A nanobody against the bacterial ATP synthase epsilon chain

A glutamate stands out from a helix of the bacterial ATP synthase epsilon chain, offering a charged hydrogen-bond acceptor among leucines and lysines. It marks the largely helical site addressed here by a 118-residue nanobody. The structures are all models, and every effect on binding is a prediction drawn from them.

Target: MANTLKLEIVTPSAVVYSEDVSLVALPGRQGDMGIYPNHVPLMTKVAAGEVEVTRDGQKEMLAVGEGFAEVTGDRVSILTDMAALEADIDEAKAEEALKAAEDRLKGESLSDEQVIAAEAAAAAALAQLKVKRRNR

Starting nanobody: QVQLVQSGGGLVQAGGSLRLSCAASVRFLLLYSVGWYRQAPGKQRELVADIDVFGDTNYADSGKGRFTISRDNAKNTVYLQMNRLKPEDTAVYYCHARFATDKDDGAWGQGTQVTVSS

Computed backbone of the complex, before any changes:
Amino acid sequence: MANTLKLEIVTPSAVVYSEDVSLVALPGRQGDMGIYPNHVPLMTKVAAGEVEVTRDGQKEMLAVGEGFAEVTGDRVSILTDMAALEADIDEAKAEEALKAAEDRLKGESLSDEQVIAAEAAAAAALAQLKVKRRNR
Amino acid sequence: QVQLVQSGGGLVQAGGSLRLSCAASVRFLLLYSVGWYRQAPGKQRELVADIDVFGDTNYADSGKGRFTISRDNAKNTVYLQMNRLKPEDTAVYYCHARFATDKDDGAWGQGTQVTVSS
């Protein structure tokens, strides 16, 4: 059938996506990058944002947090703080999470670790909102 | 608090171009909506262009087709490219950054003078 690669998207708590796909577009540091079957080996940082998957000629969307992708010829593994399929995103909860993270960032006396965590939470919430609102 | 540092600006002849820069020390391109505003003497500060956290841009009619707002994530910088400048574009230009859920809160850059001569 079609030339495919195995895509797995993994968080610390779960394997969120595991399918054979024909194309993965992931958010790189310098912009989106597309991964086709038989791509050269690559290890790259993944920004929080949208992952677009082409599977059986259909497009599927996921929100991801910051993480890393390991690319081999027939496999892509994305390791990320957060991943959610579009259908599983609760927009209201993502909006609340964004507000909470922004409120934490307005606080005084934050440690560097607390700032980094709050920024990551905000970026993940924004990624979820990007995915959900792109069909509006 | 996010701190914004502007650069660019200056004196240019009508028809010329300038690029304004607004840089921050944090990952603000992912977290903030950023706008460029201007204020001419005796006028109220007015929006020129903005880019939201989703990357969607909006332009005021006064600069539409001549001005382009963009961001560079690697440099944590937002730009305003101004082409075909006119004397009526003369103003102090300010960048402004706010969180996605804040309506009126935010940080302002220090301002930069743009002067367009006839």
């Amino acid at each position: 059938m079609a030339n495919t690669l195995k895509l797995e998207i993994v968080t610390p708590s779960a394997v969120v996506y595991s399918e054979d796909v024909s194309l993965v577009a992931l958010p790189g540091r310098q912009g989106d990058m597309g991964i086709y079957p038989n791509h050269v080996p690559l290890m790259t940082k993944v920004a929080a944002g949208e992952v677009e998957v082409t599977r059986d000629g259909q497009k599927e969307m996921l929100a991801v947090g910051e993480g890393f992708a390991e690319v081999t010829g027939d496999r892509v593994s994305i390791l990320t703080d957060m991943a959610a399929l579009e259908a599983d995103i609760d927009e209201a909860k993502a909006e609340e999470a964004l507000k909470a993270a922004e409120d934490r960032l307005k606080g005084e006396s934050l440690s560097d670790e607390q700032v980094i965590a709050a920024e990551a939470a905000a970026a993940a919430a924004l990624a979820q909102l990007k995915v959900k609102r792109r069909n509006r | 608090q996010v701190q914004l540092v502007q650069s660019g600006g200056g004196l240019v002849q009508a028809g010329g171009s300038l690029r304004l820069s607004c840089a921050a020390s944090v990952r603000f391109l992912l977290l903030y909506s950023v706008g460029w505003y201007r204020q001419a003497p005796g006028k109220q500060r007015e929006l020129v262009a903005d880019i939201d956290v989703f990357g969607d841009t909006n332009y005021a009619d006064s600069g539409k087709g001549r001005f382009t707002i963009s961001r560079d994530n690697a440099k944590n910088t937002v730009y305003l490219q101004m082409n075909r400048l006119k004397p009526e574009d003369t103003a102090v230009y300010y960048c402004h950054a706010r969180f996605a859920t804040d309506k009126d809160d935010g940080a302002w850059g220090q301002g930069t003078q743009v002067t367009v001569s006839s």

Numbering is sequential along each chain, with no antibody scheme. The glutamate is target E102, and the nanobody's CDR3 lies against it: A100 and T101 hydrogen-bond to it, F99 rests on it and on target L105 and K106, and D102 forms a salt bridge with K106. In CDR2, V53 meets target L126 and F54 covers L129 and K130. In CDR1, L31 sits on target E119, A122 and A123, while R27 pairs with E119. Each step mutates the parent sequence, the best design so far, and is judged against it.

The first step, V53->A + T101->S, ranks lower. Alanine still reaches target L126. Serine keeps the hydrogen bonds to target E102 but, lacking threonine's methyl group, no longer packs against L98, K99 and E102. That lost packing is a plausible cost, though the two mutations are not separated here.

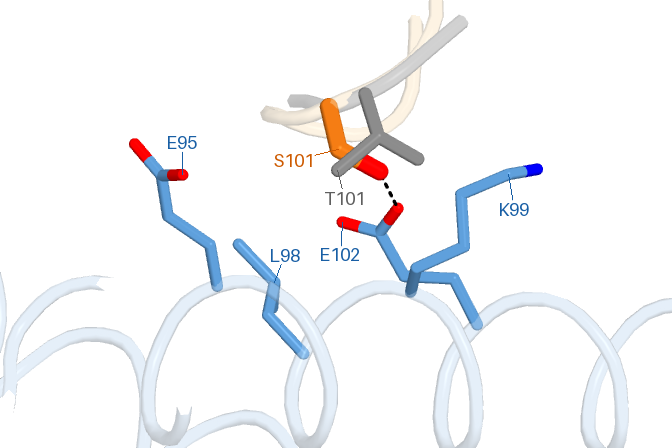
T101->S beside target L98, K99 and E102, with the old side chain gray, the new one orange and the target's residues blue. Each close-up shows one of several predicted models, with close polar atoms joined by dashes; the discussion ignores those that don't recur across predictions.

L31->Q + T101->W is far inferior by the score, and the model cannot place the nanobody reliably. Glutamine brings a polar amide to the small alanines of target 122 and 123, while tryptophan trades a hydroxyl near target E102 for a bulky ring. Either could be responsible.

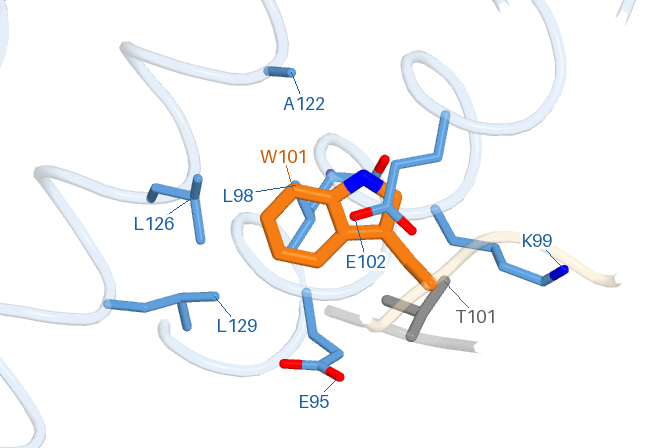
T101->W, laid onto the parent's pose, with target L98, K99 and E102 among the residues drawn.

V26->R + F54->E is expected to hurt badly and also leaves the pose uncertain. V26, in CDR1, only grazes target E119, whereas F54 covers L129 and K130. Glutamate might seem a good partner for that lysine, but it cannot replace a ring lying on hydrocarbon. The arginine's share of the loss is unknown.

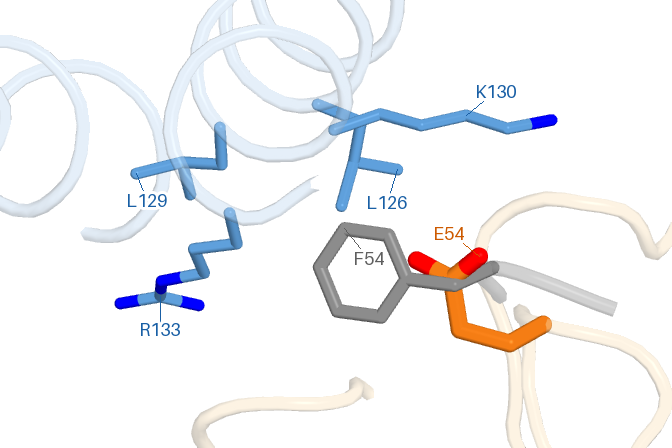
F54->E with target L126, L129, K130 and R133.

With F99->I + A100->S, the nanobody is much less likely to bind, by the model, and no dependable pose emerges. A100 bonds to target E102 through its backbone, which serine could also do. I suspect the loss of the broad F99 ring across target E102, L105 and K106, but cannot isolate it.

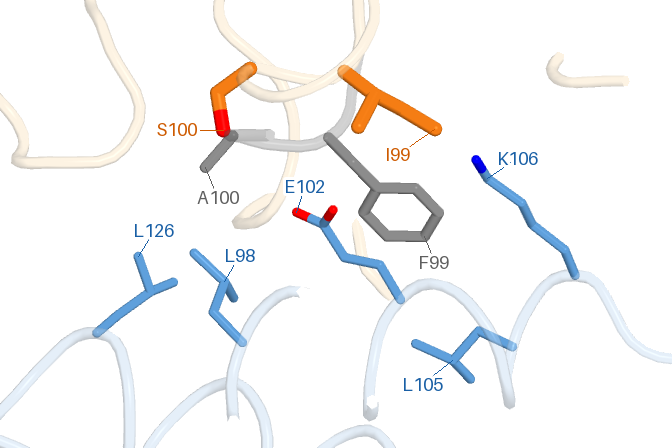
F99->I + A100->S near target L98, E102, L105 and K106.

T101->S + D102->S ranks below the parent sequence. Again S101 keeps its hydrogen bonds and gives up its packing, while the binder's S102 replaces the salt bridge to target K106 with a hydrogen bond.

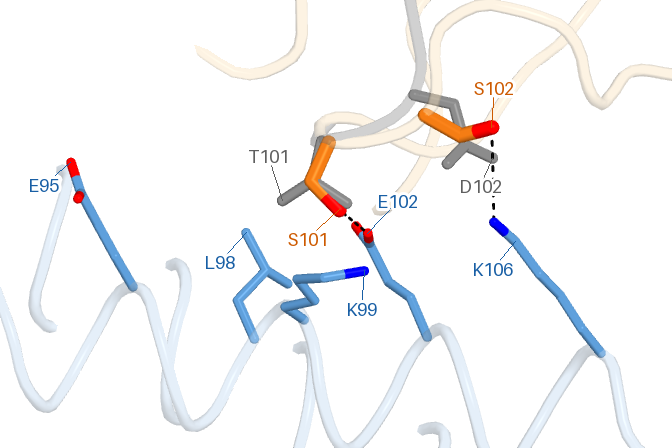
T101->S + D102->S with target L98, K99, E102 and K106.

D102->S alone ranks about level, and the parent sequence stays. Aspartate pairs with target K106 but also sits close to the like charge of target E102. Serine removes both interactions and hydrogen-bonds to the lysine, so the effects may cancel. This points to T101->S, and its missing methyl, as the cost in the previous step.

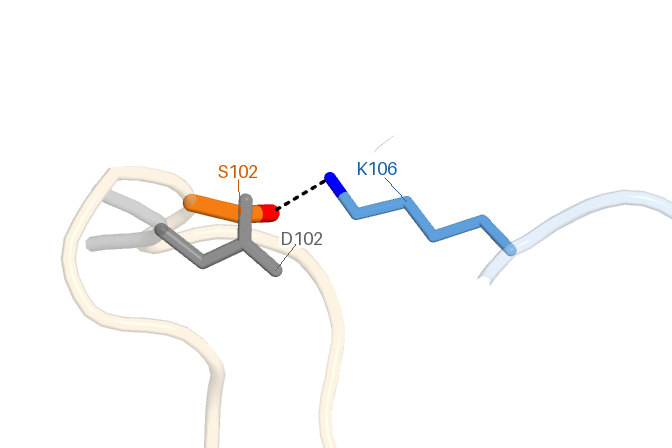
D102->S beside target K106.

T101->I + D102->L is expected to hurt severely, with no trustworthy pose. Isoleucine keeps threonine's branching but has no hydroxyl for target E102, and leucine puts hydrocarbon between that glutamate and K106. Together they probably leave these charges poorly satisfied.

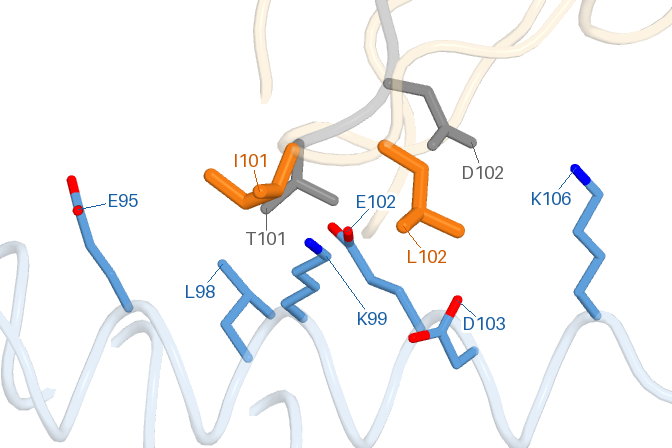
T101->I + D102->L near target K99, E102, D103 and K106.

L31->H + F99->I comes out far lower, and its placement is unresolved. The pair alters two hydrophobic contacts at once, leucine on the target's alanines and phenylalanine on L105. Both variants carrying I99 have now fared poorly, though each has a second mutation.

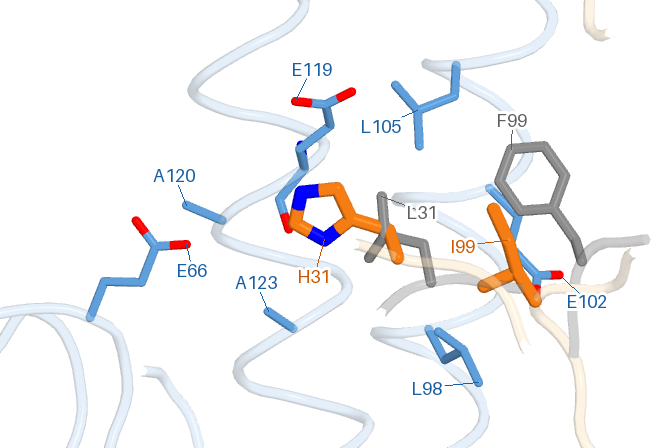
L31->H + F99->I with target E102, L105, E119 and A123 among the residues drawn.

F28->H + D102->S is superior by the score and becomes the parent sequence. F28, in CDR1, has no consistent target contact, while histidine brushes target E66 and E119. The binder's S102 now makes a backbone hydrogen bond to target E102, and A100 exchanges its own bond there for packing. F99 moves from target K106 to A122, which L31 leaves. Since D102->S alone is neutral, the gain probably needs the histidine, a more polar ring for these acidic neighbours.

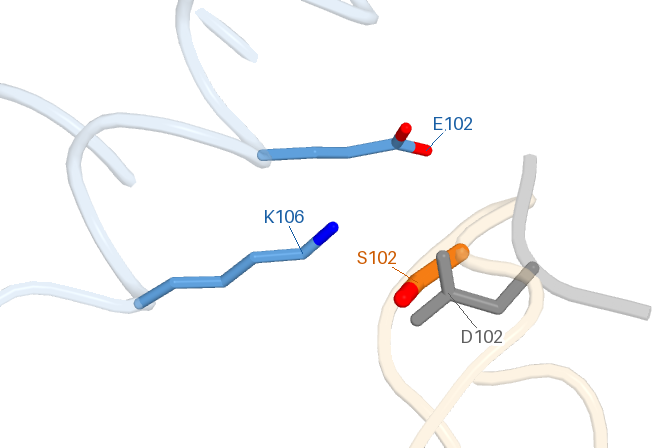
D102->S with target E102 and K106.

R27->F + S102->Y ranks far below this new parent. Phenylalanine loses arginine's salt bridge to target E119 and its packing on I116. Tyrosine hydrogen-bonds to target K99 and D103 and leans on K106, but drops the backbone bond to E102. The new contacts evidently do not compensate, and neither mutation can be singled out.

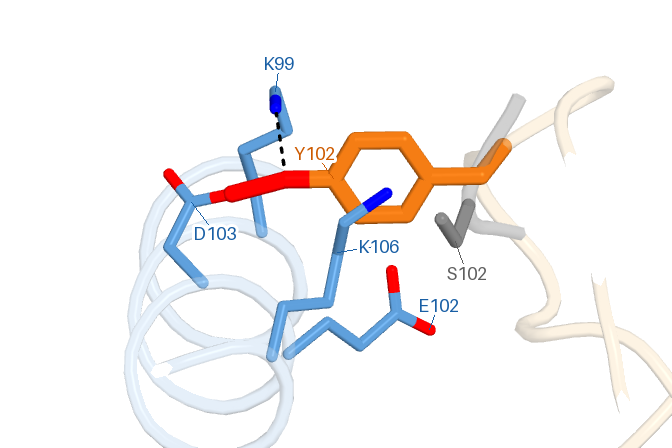
S102->Y among target K99, E102, D103 and K106.

F99->H makes binding much less likely, by the model, which finds no settled pose. In the parent, the phenyl ring lies on target E102, L105 and A122. Histidine is also flat, but smaller and more polar, so this patch seems to need a hydrophobic face as well as a ring.

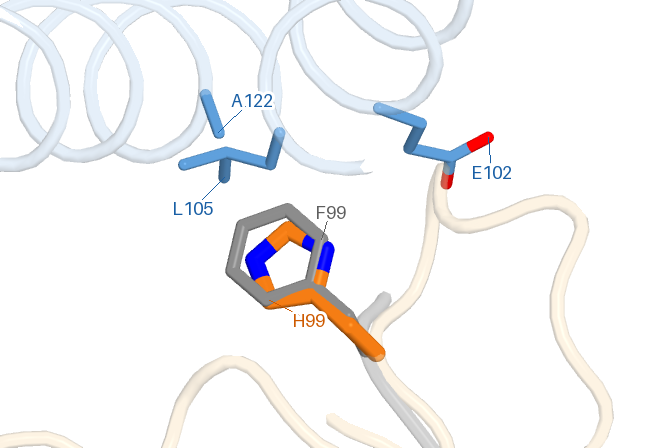
F99->H, laid onto the parent's pose, with target E102, L105 and A122.

F54->Q is markedly inferior by the score, again without a reliable pose. F54 here spans target L126, L129, K130 and R133, where leucines and the long stems of basic side chains form a greasy surface. An amide presumably covers it poorly, which fits the earlier glutamate variant too.

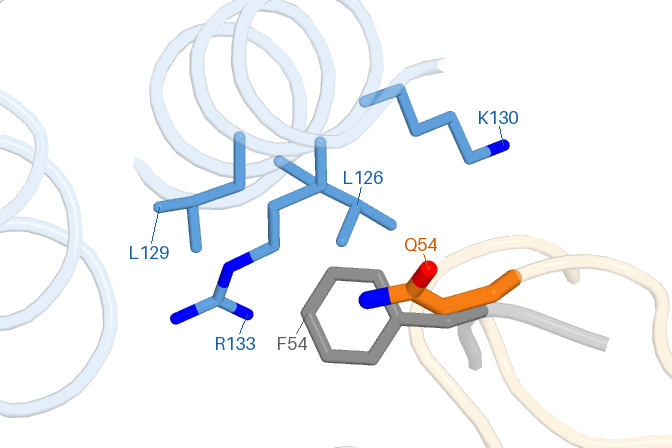
F54->Q with target L126, L129, K130 and R133.

S102->E is expected to hurt a great deal. The binder regains a salt bridge with target K106 but loses its backbone bond to target E102, and the packing of L31, F99 and A100 rearranges. Charge alone is an incomplete explanation, since aspartate and serine rank alike in the starting design. The longer side chain may be what unsettles the loop.

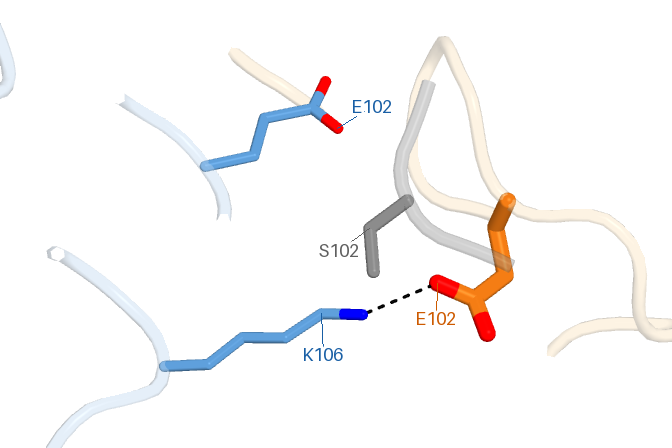
S102->E beside target E102 and K106.

L31->F ranks far lower, and the model cannot dock it with confidence. Leucine fits against target E119 and A123. Phenylalanine is hydrophobic too, so its larger, rigid shape is the likelier difficulty in this pose.

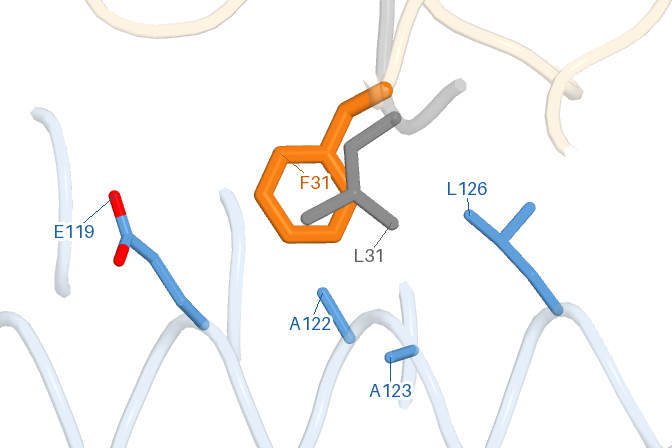
L31->F near target E119, A122, A123 and L126.

L31->F + F99->N is inferior by the score, though less drastically than L31->F alone. The pose shifts, and F31 settles on target L98, A101, E102, L105 and A122, largely the surface F99 had covered. N99 hydrogen-bonds to target E102 and binder D56 pairs with K130, but R27 loses its salt bridge and T101 its backbone bond. Removing one ring apparently makes room for the other.

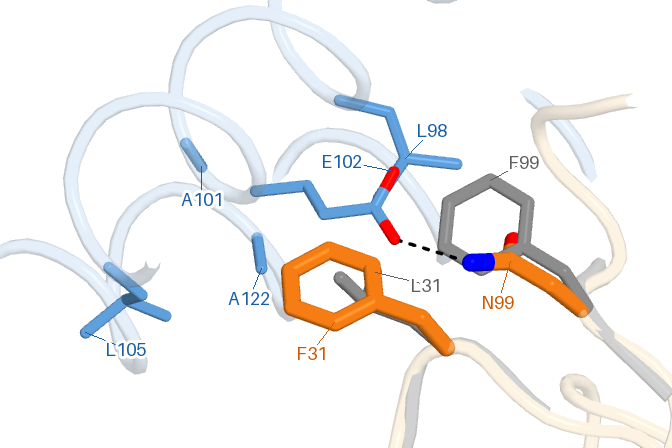
L31->F + F99->N, with the old binder laid onto the new pose, near target L98, A101, E102, L105 and A122.

S33->P is expected to help, and it is carried into the parent sequence. Neither residue at this CDR1 position makes a lasting target contact, so the effect looks indirect: proline may restrain the loop in a useful shape. H28 gains hydrogen bonds to target E119, one involving the backbone, and L31 reaches L126. Meanwhile R27 loses its salt bridge, F54 leaves target L126 and F99 leaves A122.

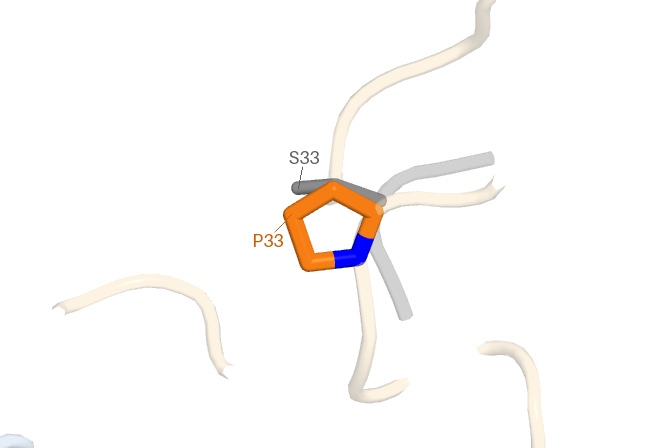
S33->P, with no target residue close enough to be drawn.

F99->R leaves the nanobody far less likely to bind, by the model, and its pose is undetermined. Arginine could in principle pair with target E102, but the phenylalanine also lies on L105 and K106. A positive charge there probably sacrifices hydrophobic cover and may repel the lysine.

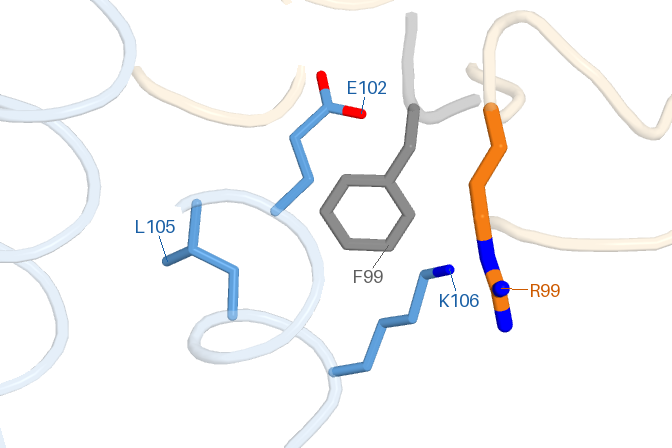
F99->R, laid onto the parent's pose, with target E102, L105 and K106.

A100->P ranks much lower. Proline packs against target L98 and E102, but has no backbone NH to donate, and alanine's hydrogen bond to the glutamate disappears. The pose shifts: R27 recovers its salt bridge, while H28 loses a hydrogen bond to target E119 and L31 leaves A123 and L126. The missing donor and the stiffer backbone may both contribute.

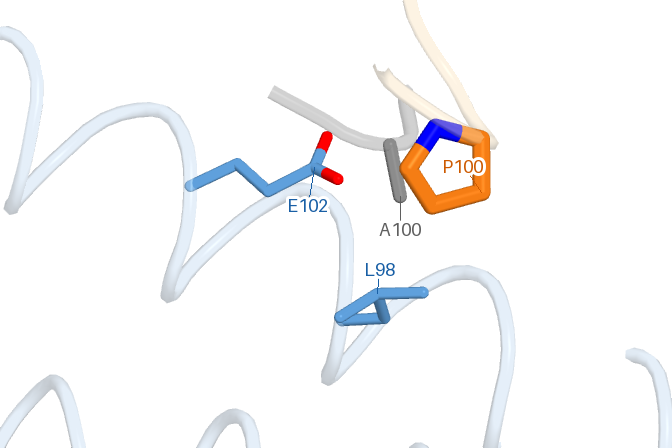
A100->P beside target L98 and E102.

The best design overall is F28->H + S33->P + D102->S. It ranks far above the start, with a moderately confident predicted interface in which binder Y32 also hydrogen-bonds to target E119, R27 hydrogen-bonds to the backbone of L105, and D105 forms a salt bridge with K106.

Final nanobody: QVQLVQSGGGLVQAGGSLRLSCAASVRHLLLYPVGWYRQAPGKQRELVADIDVFGDTNYADSGKGRFTISRDNAKNTVYLQMNRLKPEDTAVYYCHARFATSKDDGAWGQGTQVTVSS

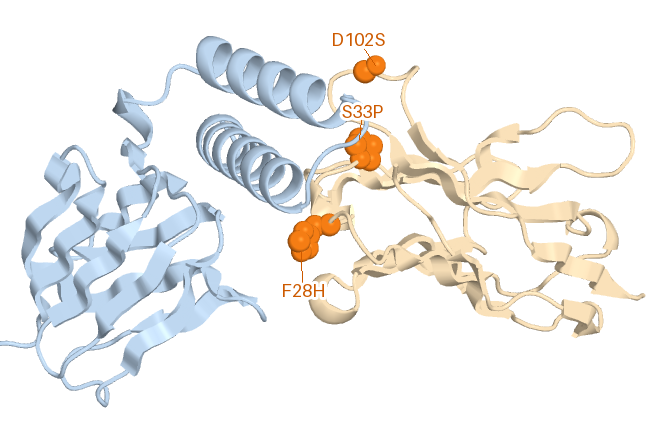
The final complex, with the target pale blue, the binder pale orange and the side chains that differ from the start as orange spheres.

The predictions favor a binder that covers this target's hydrophobic patches while hydrogen-bonding to its glutamates. That means phenylalanine at binder 99 over target L105, phenylalanine at 54 over L129, K130 and R133, and leucine at 31 against A123 and L126. Target E102 is best served by a free backbone NH at binder 100 and by threonine at 101, with both hydroxyl and methyl. Histidine at 28 suits target E119, apparently helped by proline at 33, and binder 102 does best with a short polar side chain. The predictions argue against polar or charged replacements for either phenylalanine, a bulky ring at 31, proline at 100 and long side chains at 102, even when they offer a new salt bridge.